# Designing an antibody Fv against a GCN5-related N-acetyltransferase

The target is a GCN5-related N-acetyltransferase from Alicyclobacillus: MQLLRVERGVELRNDDGERIGYITCTDRGDGVWTIDHTVVDPAYQGQGLAAKLVDELVAMARERGVKLFPVCSYAVLRFRRRPDYADVQA

The starting Fv, numbered sequentially along each chain: VH: QVQLVQSGAEVKKPGASVKVSCKAFGYTFTSRIMHWVRQAPGQGLEWVGWIVPRLGKSNYAQKFQGRVTMTRDTSISTAYMELSRLRSDDTAVYYCARDHSDTDPLDIWGQGTMVTVSS VL: DIQMTQSPSSVSASVGDRVTIACRASESIGIFLNWYQQRPGKAPQLLIYAASNLQSGVPSRFSGSGSGTDFTLTINSLQPEDFATYYCQQDLNWPWTFGGGTKLEIK

The predicted pose of the binder on its target:
Amino acid sequence: MQLLRVERGVELRNDDGERIGYITCTDRGDGVWTIDHTVVDPAYQGQGLAAKLVDELVAMARERGVKLFPVCSYAVLRFRRRPDYADVQA
Amino acid sequence: QVQLVQSGAEVKKPGASVKVSCKAFGYTFTSRIMHWVRQAPGQGLEWVGWIVPRLGKSNYAQKFQGRVTMTRDTSISTAYMELSRLRSDDTAVYYCARDHSDTDPLDIWGQGTMVTVSS
Amino acid sequence: DIQMTQSPSSVSASVGDRVTIACRASESIGIFLNWYQQRPGKAPQLLIYAASNLQSGVPSRFSGSGSGTDFTLTINSLQPEDFATYYCQQDLNWPWTFGGGTKLEIK
């Protein structure tokens, strides 16, 4: 399993290189990215993989100095449950 | 080896305060949320609150608001819970427990600190 | 706050038995339910997270199931070390809340 950072998001790929999950953002243009989609292939759900996508995106945001605004329901819930993301939450 | 080591048992009188320590070993202390959970003798588990060691931010269950303070010292990888105006019904074992960063459950627990409040 | 109700409060069983423990949430918690084992005099230990995932090092005789409001912990082929108290816990919303516990005793 591999997490791959892309321009405005993160992808999760299996050992065969197939994309099995992703988190995508839109650059709002003011140093804030909206988190629009967090998706994991149904065959891979229930393994904490969506949480890994959000965690990697949070790390990416810290490195780039951007803030994140959760929009999709998974991200909203994840940020509500993770007070340690507060430093990057818009 | 990941472990949480807590301070020793305390005996206190009603109206006093107690401060329990929890030292983290084997992981980056600031990478995980620290929780405190208590258990009165013969009773179930009760969540007290959390602290985010990296930020120093904390939150408490409503019944402890105004009596509990959670702090940390990142230079020695140690979290603290102080409970003031102790009552006999605060007699319990107090546990620190770390969350799992990607699944959220409490995956590593300290050994517990018995706090006895008696007149 | 989300109330967690466990049943039964205690159960007597023999080594080799199959035991099931129920946990019910007062409102839907999706799969945000964890199970802990606590042996007498010891700290709790995580068994199952996200309703059905075994924590590393937990024997395969333990399993969890359910979603929404109704959850089950199952122990197949009970072993002597399994005589303990079991707690469910929701981690969907603050404050986190635990079930009242189920004490599993040797028959």
């Amino acid at each position: 399993m591999q997490l791959l950072r892309v321009e405005r998001g993160v992808e999760l790929r299996n050992d065969d290189g197939e994309r099995i999950g992703y988190i995508t953002c839109t650059d709002r243009g003011d140093g804030v990215w909206t988190i629009d989609h967090t998706v994991v292939d149904p065959a891979y759900q229930g393994q904490g993989l969506a949480a890994k996508l959000v965690d990697e995106l949070v790390a990416m945001a810290r490195e780039r100095g951007v803030k994140l605004f959760p929009v999709c329901s998974y991200a909203v819930l994840r940020f509500r449950r993770r007070p340690d993301y507060a430093d990057v939450q818009a | 080896q990941v472990q949480l080591v807590q301070s020793g048992a305390e005996v206190k009188k009603p109206g006093a305060s107690v401060k329990v320590s929890c030292k983290a070993f084997g992981y980056t202390f600031t990478s995980r949320i620290m929780h405190w959970v208590r258990q009165a003798p013969g009773q179930g588990l009760e969540w007290v609150g959390w602290i985010v060691p990296r930020l120093g931010k904390s939150n408490y269950a409503q019944k402890f608001q105004g009596r509990v303070t959670m702090t940390r010292d990142t230079s020695i990888s140690t979290a603290y819970m102080e409970l003031s105006r102790l009552r006999s019904d605060d007699t319990a074992v107090y546990y620190c427990a770390r969350d799992h960063s990607d699944t959220d459950p409490l995956d590593i627990w300290g050994q517990g600190t018995m706090v006895t409040v008696s007149s | 706050d989300i109330q967690m109700t466990q049943s039964p409060s205690s159960v007597s069983a023999s080594v080799g038995d199959r035991v099931t423990i129920a946990c019910r949430a007062s409102e839907s918690i999706g799969i945000f339910l964890n199970w802990y084992q606590q042996r007498p005099g010891k700290a709790p230990q995580l068994l199952i997270y996200a309703a059905s995932n075994l924590q590393s090092g937990v024997p395969s005789r333990f399993s969890g199931s359910g979603s929404g409001t109704d959850f089950t912990l199952t122990i197949n082929s009970l072993q002597p070390e399994d005589f303990a108290t079991y707690y469910c816990q929701q981690d969907l919303n603050w404050p986190w809340t635990f079930g009242g516990g189920t004490k599993l005793e040797i028959k």

Every structure and binding outcome here is predicted, and none comes from an experiment.

## Arginine in place of heavy Leu55, tyrosine in place of heavy Asp102

Heavy Leu55 rests against target Asp87, and heavy Asp102 forms a salt bridge with target Lys52. Are arginine and tyrosine in their respective places likely to reinforce the interaction?

No, it is predicted to be severely undermined, and the starting Fv remains the working design. The candidate cannot be placed reliably on the target. Losing the salt bridge may contribute, but either edit could be responsible.

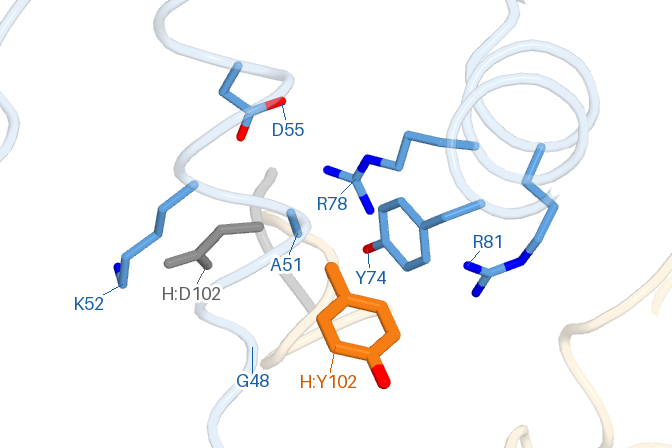
Tyrosine (orange) in place of heavy Asp102 (gray), laid onto the earlier pose, with target residues including Lys52, Asp55 and Arg78 in blue. Here and below, any dashes link polar atoms that lie close in one sampled model; the text counts only contacts that most of the models share.

## Leucine in place of heavy Lys57, tyrosine in place of heavy Ser101

Heavy Lys57 grazes target Ala86, while heavy Ser101 makes a backbone hydrogen bond to target Arg78. Is substituting leucine and tyrosine deleterious to binding?

No, it is predicted to be advantageous, and both edits enter the working design. Leu57 brushes target Pro83 and Ala86. Tyr101 lies against target Asp55 and makes backbone hydrogen bonds to target Arg78 and Arg82. The added contact may outweigh a new, potentially repulsive approach of heavy Asp102 to Asp55, though neither edit can take sole credit.

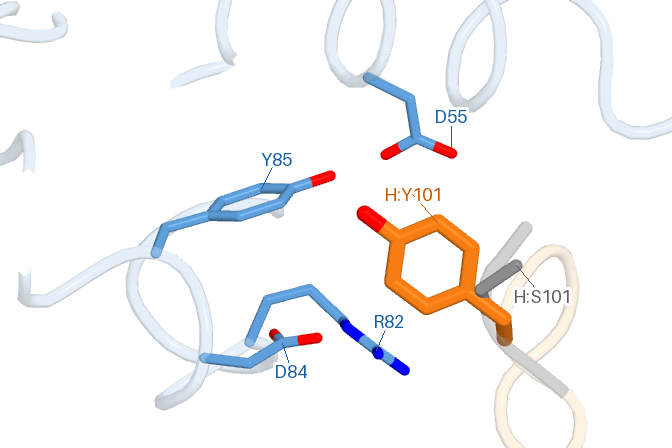
Tyrosine in place of heavy Ser101, with target Asp55, Arg82, Asp84 and Tyr85.

## Lysine in place of heavy Tyr101

Heavy Tyr101, in CDR-H3, now contacts target Asp55, Arg78 and Arg82. Where does a candidate with lysine here land relative to the working design?

Far above it in predicted binding, so lysine is carried forward. Lys101 keeps only the backbone hydrogen bond to Arg78, so the contacts do not explain the gain. Possibly a flexible, positive side chain is easier to accommodate near target Asp55 and heavy Asp102 than a bulky ring.

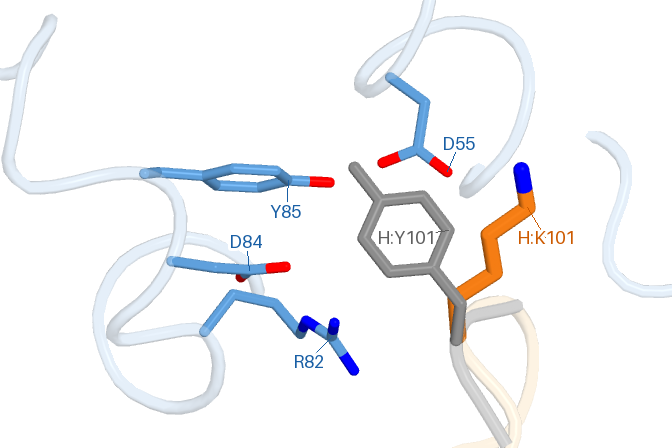
Lysine in place of heavy Tyr101, with target Asp55, Arg82, Asp84 and Tyr85.

## Valine in place of heavy Ile33, glycine in place of heavy Asp104

Heavy Ile33 sits against target Pro83 and Asp84, and heavy Asp104 forms salt bridges with target Arg78, Arg81 and Arg82. If valine and glycine here were the only differences from the working design, would binding remain the same?

No, it is predicted to decrease, and neither edit is kept. Val33 touches the same residues, but Gly104 only skims Arg81 and Arg82. Heavy Thr103 gains a backbone hydrogen bond to Arg81, while heavy Asp102 loses its packing against target Lys52. The missing salt bridges are the likeliest cause, although the edits are not separated.

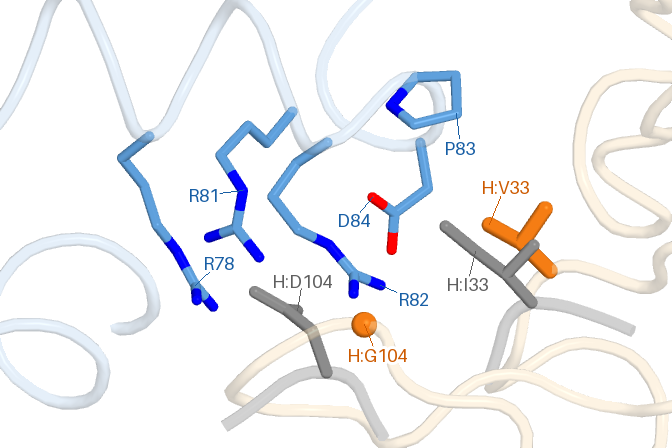
Valine in place of heavy Ile33 and glycine in place of heavy Asp104, with target Arg78, Arg81, Arg82, Pro83 and Asp84.

## Aspartate in place of heavy Lys101

Heavy Lys101 bonds to target Arg78 through its backbone. Should you expect aspartate here to leave binding intact, or change it?

Expect a change for the worse, so lysine stays. Asp101 makes a backbone hydrogen bond to target Arg81 and brings its negative charge near target Asp55. Neighboring salt bridges switch partners: heavy Asp99 moves from target Arg82 to Arg81, and heavy Asp102 from target Lys52 to Arg78. Light Asn93 gains a hydrogen bond to target Arg80. Repulsion plausibly unsettles an already acidic CDR-H3.

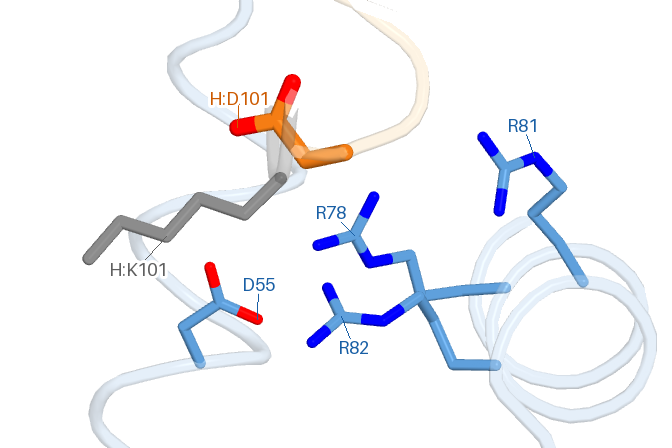
Aspartate in place of heavy Lys101, with target Asp55, Arg78, Arg81 and Arg82.

## Isoleucine in place of light Phe32

Light Phe32, in CDR-L1, leans on target Leu77 and Arg81. What does isoleucine here do to the strength of the complex?

It weakens the modelled complex, so phenylalanine stays. Ile32 reaches the same residues, so no lost partner explains the drop. A flat aromatic ring may cover the leucine and arginine better than a smaller, branched side chain.

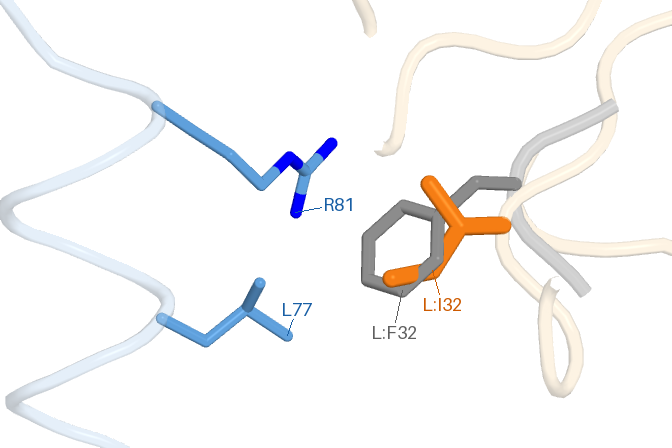
Isoleucine in place of light Phe32, with target Leu77 and Arg81.

## Valine in place of heavy Ile33, aspartate in place of light Asn93

Heavy Ile33 meets target Pro83 and Asp84, while light Asn93 only just reaches target Arg80. Are valine and aspartate likely to reinforce the interaction?

No, it is predicted to stay about as it is, and the working design is unchanged. Val33 preserves the packing, Asp93 has no lasting contact, and heavy Leu55 slips off Asp84. Valine seems an adequate substitute, which points further toward the glycine at heavy 104 as the trouble in the earlier pair.

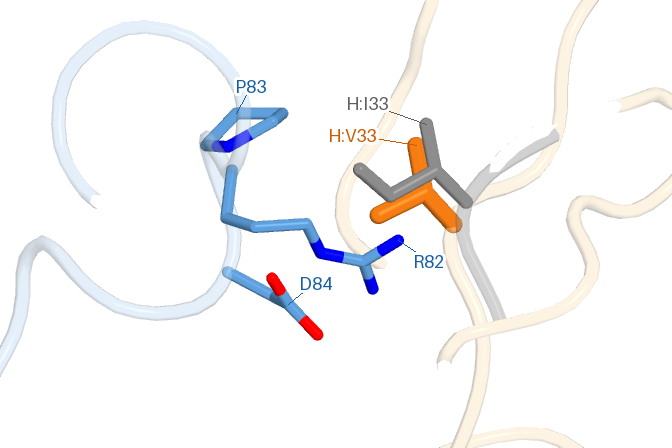
Valine in place of heavy Ile33, with target Arg82, Pro83 and Asp84.

## Tyrosine in place of both heavy Trp50 and light Trp94

Heavy Trp50 and light Trp94 both press against target Pro83. Is replacing both with tyrosine deleterious to binding?

No, it is predicted to be roughly neutral, and the tryptophans are retained. Heavy Tyr50 still rests on Pro83, while light Tyr94 makes glancing contact with it and target Arg81. Aromatic faces often pair well with proline, and smaller rings apparently suffice here.

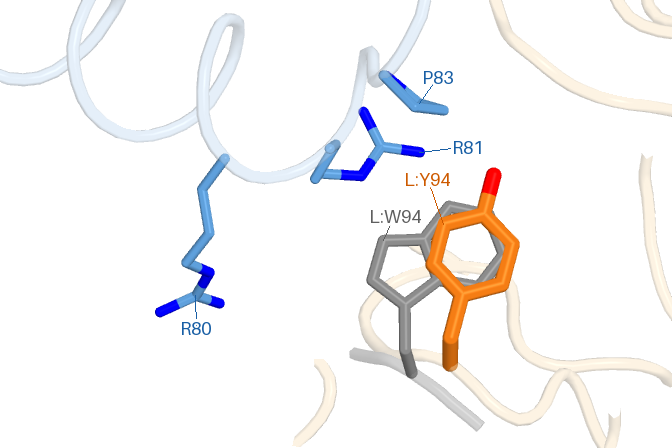
Tyrosine in place of light Trp94, with target Arg80, Arg81 and Pro83.

## Tryptophan in place of heavy Arg54

Heavy Arg54, in CDR-H2, forms a salt bridge with target Asp87 and a hydrogen bond to the backbone of target Asp84, but lies near the like-charged target Arg62. Where does a tryptophan candidate land relative to the working design?

Far below it in predicted binding, so arginine stays. No dependable bound arrangement emerges. Tryptophan is bulky and cannot form the salt bridge, suggesting that arginine's fit and polar bonds outweigh any repulsion from Arg62.

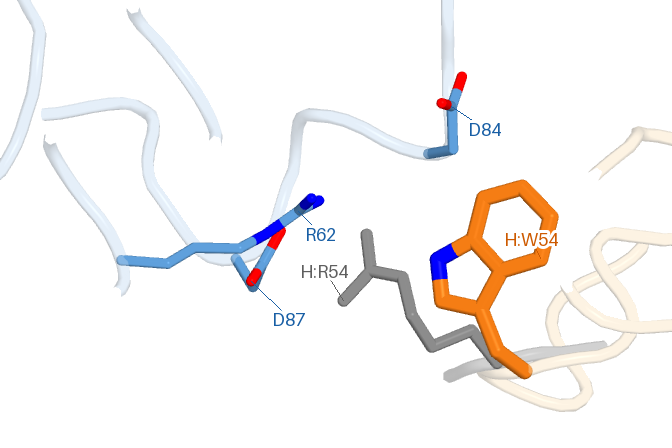
Tryptophan in place of heavy Arg54, with target Arg62, Asp84 and Asp87.

## Aspartate in place of both heavy Trp50 and light Trp94

These tryptophans, from CDR-H2 and CDR-L3, share target Pro83 as a partner. If aspartates here were the only differences from the working design, would binding remain the same?

No, it is predicted to fall sharply, and the edits are dropped. The candidate's position on the target is uncertain. Unlike tyrosines, small charged side chains offer proline little nonpolar surface, which probably explains the loss, though each position's share is unknown.

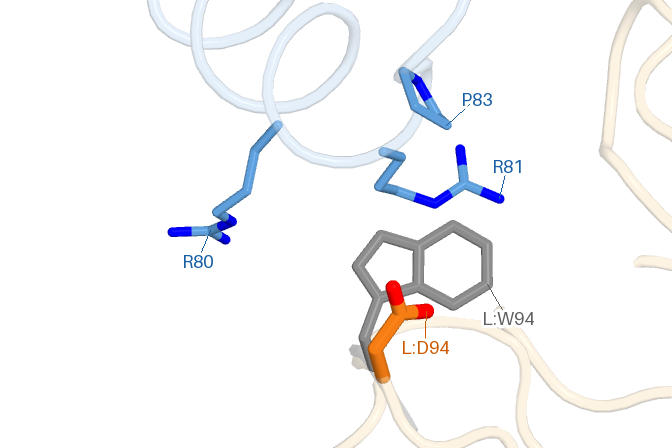
Aspartate in place of light Trp94, laid onto the earlier pose, with target Arg80, Arg81 and Pro83.

## Asparagine in place of heavy Val52, methionine in place of light Asn93

Heavy Val52 nestles against target Pro83 and Asp84, and light Asn93 grazes target Arg80. Should you expect asparagine and methionine here to leave binding intact, or change it?

Expect a large change for the worse, so neither is adopted. The modelled complex is too uncertain to assign contacts. A polar amide may disrupt the packing around Pro83, but methionine could also contribute.

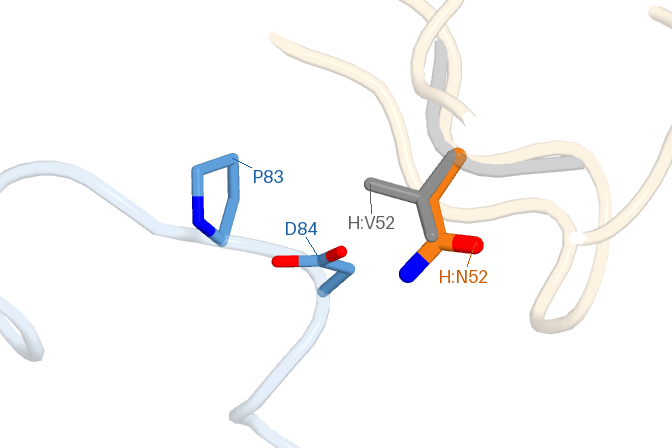
Asparagine in place of heavy Val52, laid onto the earlier pose, with target Pro83 and Asp84.

## Tryptophan in place of heavy Asp99

Heavy Asp99 forms a salt bridge with target Arg82. What does tryptophan here do to the strength of the complex?

Nothing notable is predicted, and aspartate stays. Trp99 lies against Arg82, which also loses its salt bridge to heavy Asp104. Meanwhile heavy Lys101 gains a salt bridge with target Asp55, and heavy Asp102 no longer sits close to that acid. These gains and losses may cancel.

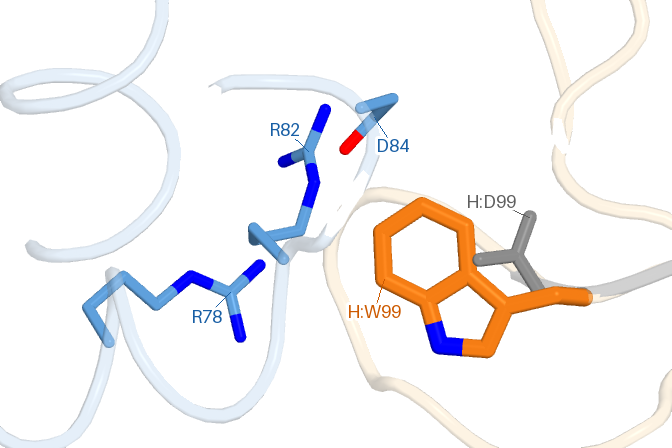
Tryptophan in place of heavy Asp99, with target Arg78, Arg82 and Asp84.

## Glutamine in place of heavy Ile33

Heavy Ile33, in CDR-H1, offers a nonpolar surface to target Pro83 and Asp84. Is glutamine likely to reinforce the interaction?

No, it is predicted to undermine it, so isoleucine stays. Gln33 still touches Pro83 and hydrogen-bonds to the Asp84 backbone. Heavy Arg54 gains a salt bridge with Asp84, and light Asn93 a hydrogen bond to target Arg80. However, heavy Leu55 loses its packing against Asp84, as does heavy Asp102 against target Lys52. Close packing seems to be worth more here than extra polar bonds.

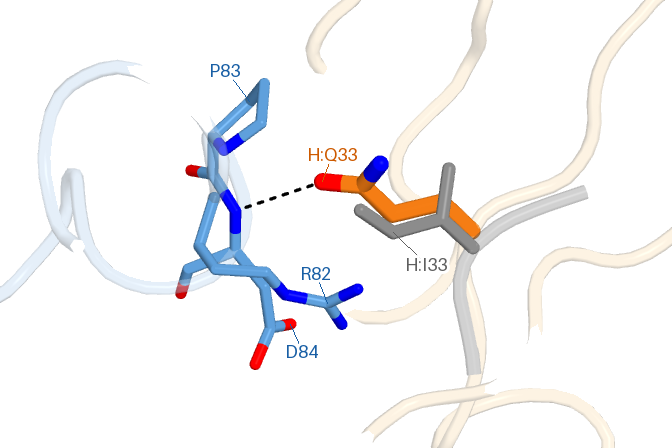
Glutamine in place of heavy Ile33, with target Arg82, Pro83 and Asp84.

## Lysine in place of heavy Asp104, glutamate in place of light Trp94

Heavy Asp104 pairs with target Arg78, Arg81 and Arg82, while light Trp94 rests on target Pro83. Is substituting lysine and glutamate deleterious to binding?

Yes, it is predicted to be strongly deleterious, and both edits are discarded. Neither new residue holds a stable contact, and heavy Asp102 loses its packing against target Lys52. Lysine is probably repelled by the arginines, and glutamate removes an aromatic face from the proline, but their costs cannot be separated.

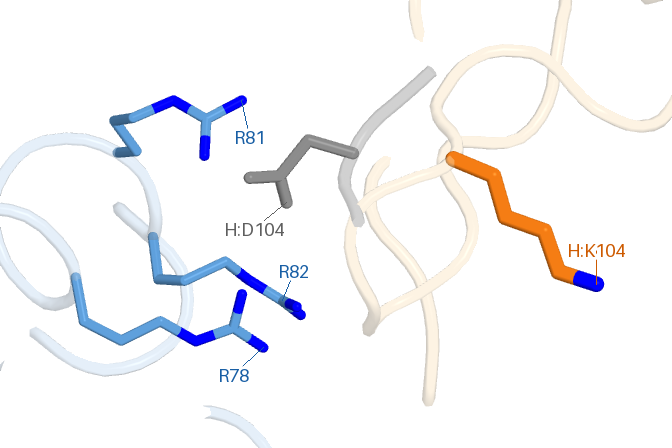
Lysine in place of heavy Asp104, with target Arg78, Arg81 and Arg82.

## Serine in place of heavy Lys101, glutamate in place of light Gln55

Heavy Lys101 makes its backbone hydrogen bond to target Arg78, while light Gln55, in CDR-L2, has no consistent target contact. Where does a candidate with serine and glutamate land relative to the working design?

Below it in predicted binding, so neither edit is kept. Ser101 retains the backbone bond and Glu55 finds no lasting partner, leaving the drop unexplained by contacts. It fits a benefit from positive charge at heavy 101, though glutamate may also matter.

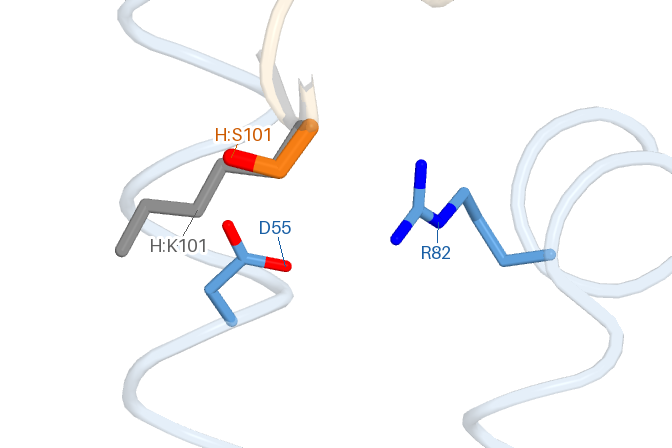
Serine in place of heavy Lys101, with target Asp55 and Arg82.

## The final design

The best design carries leucine in place of heavy Lys57 and lysine in place of heavy Ser101. It is predicted to bind far better than the start, with moderate confidence in the modelled interface.

Its sequence: VH: QVQLVQSGAEVKKPGASVKVSCKAFGYTFTSRIMHWVRQAPGQGLEWVGWIVPRLGLSNYAQKFQGRVTMTRDTSISTAYMELSRLRSDDTAVYYCARDHKDTDPLDIWGQGTMVTVSS VL: DIQMTQSPSSVSASVGDRVTIACRASESIGIFLNWYQQRPGKAPQLLIYAASNLQSGVPSRFSGSGSGTDFTLTINSLQPEDFATYYCQQDLNWPWTFGGGTKLEIK

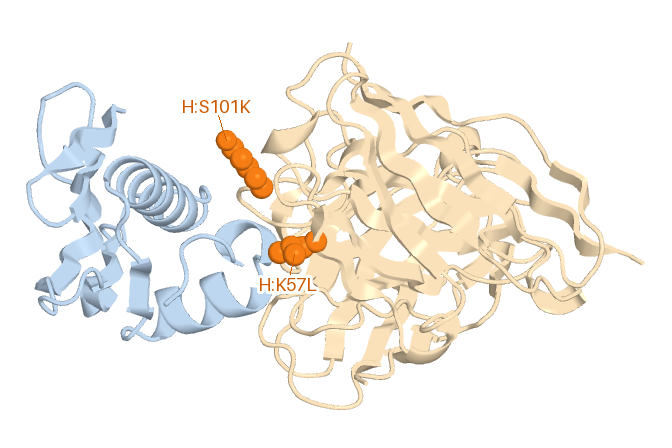
The whole final complex, with the target pale blue, the binder pale orange and the changed side chains, heavy Leu57 and Lys101, as orange spheres.

## What this target wants from a binder

The predictions favor nonpolar packing around target Pro83, supplied by small branched side chains at heavy 33 and 52 and aromatic rings at heavy 50 and light 94. Against target Leu77 and Arg81, they prefer phenylalanine to isoleucine at light 32.

They also favor complementary charges: heavy Arg54 for target Asp87, heavy Asp104 for target Arg78, Arg81 and Arg82, and probably heavy Asp102 for target Lys52. Lysine at heavy 101, near target Asp55, gives the clearest single gain, although its mechanism is uncertain. Heavy 99 accepts either aspartate or tryptophan beside target Arg82.

The predictions argue against tryptophan at heavy 54, aspartate at heavy 101 and glutamine at heavy 33. On the evidence of paired edits, they also discourage removing or reversing the charge at heavy 104, putting asparagine at heavy 52, and replacing the rings around target Pro83 with acids.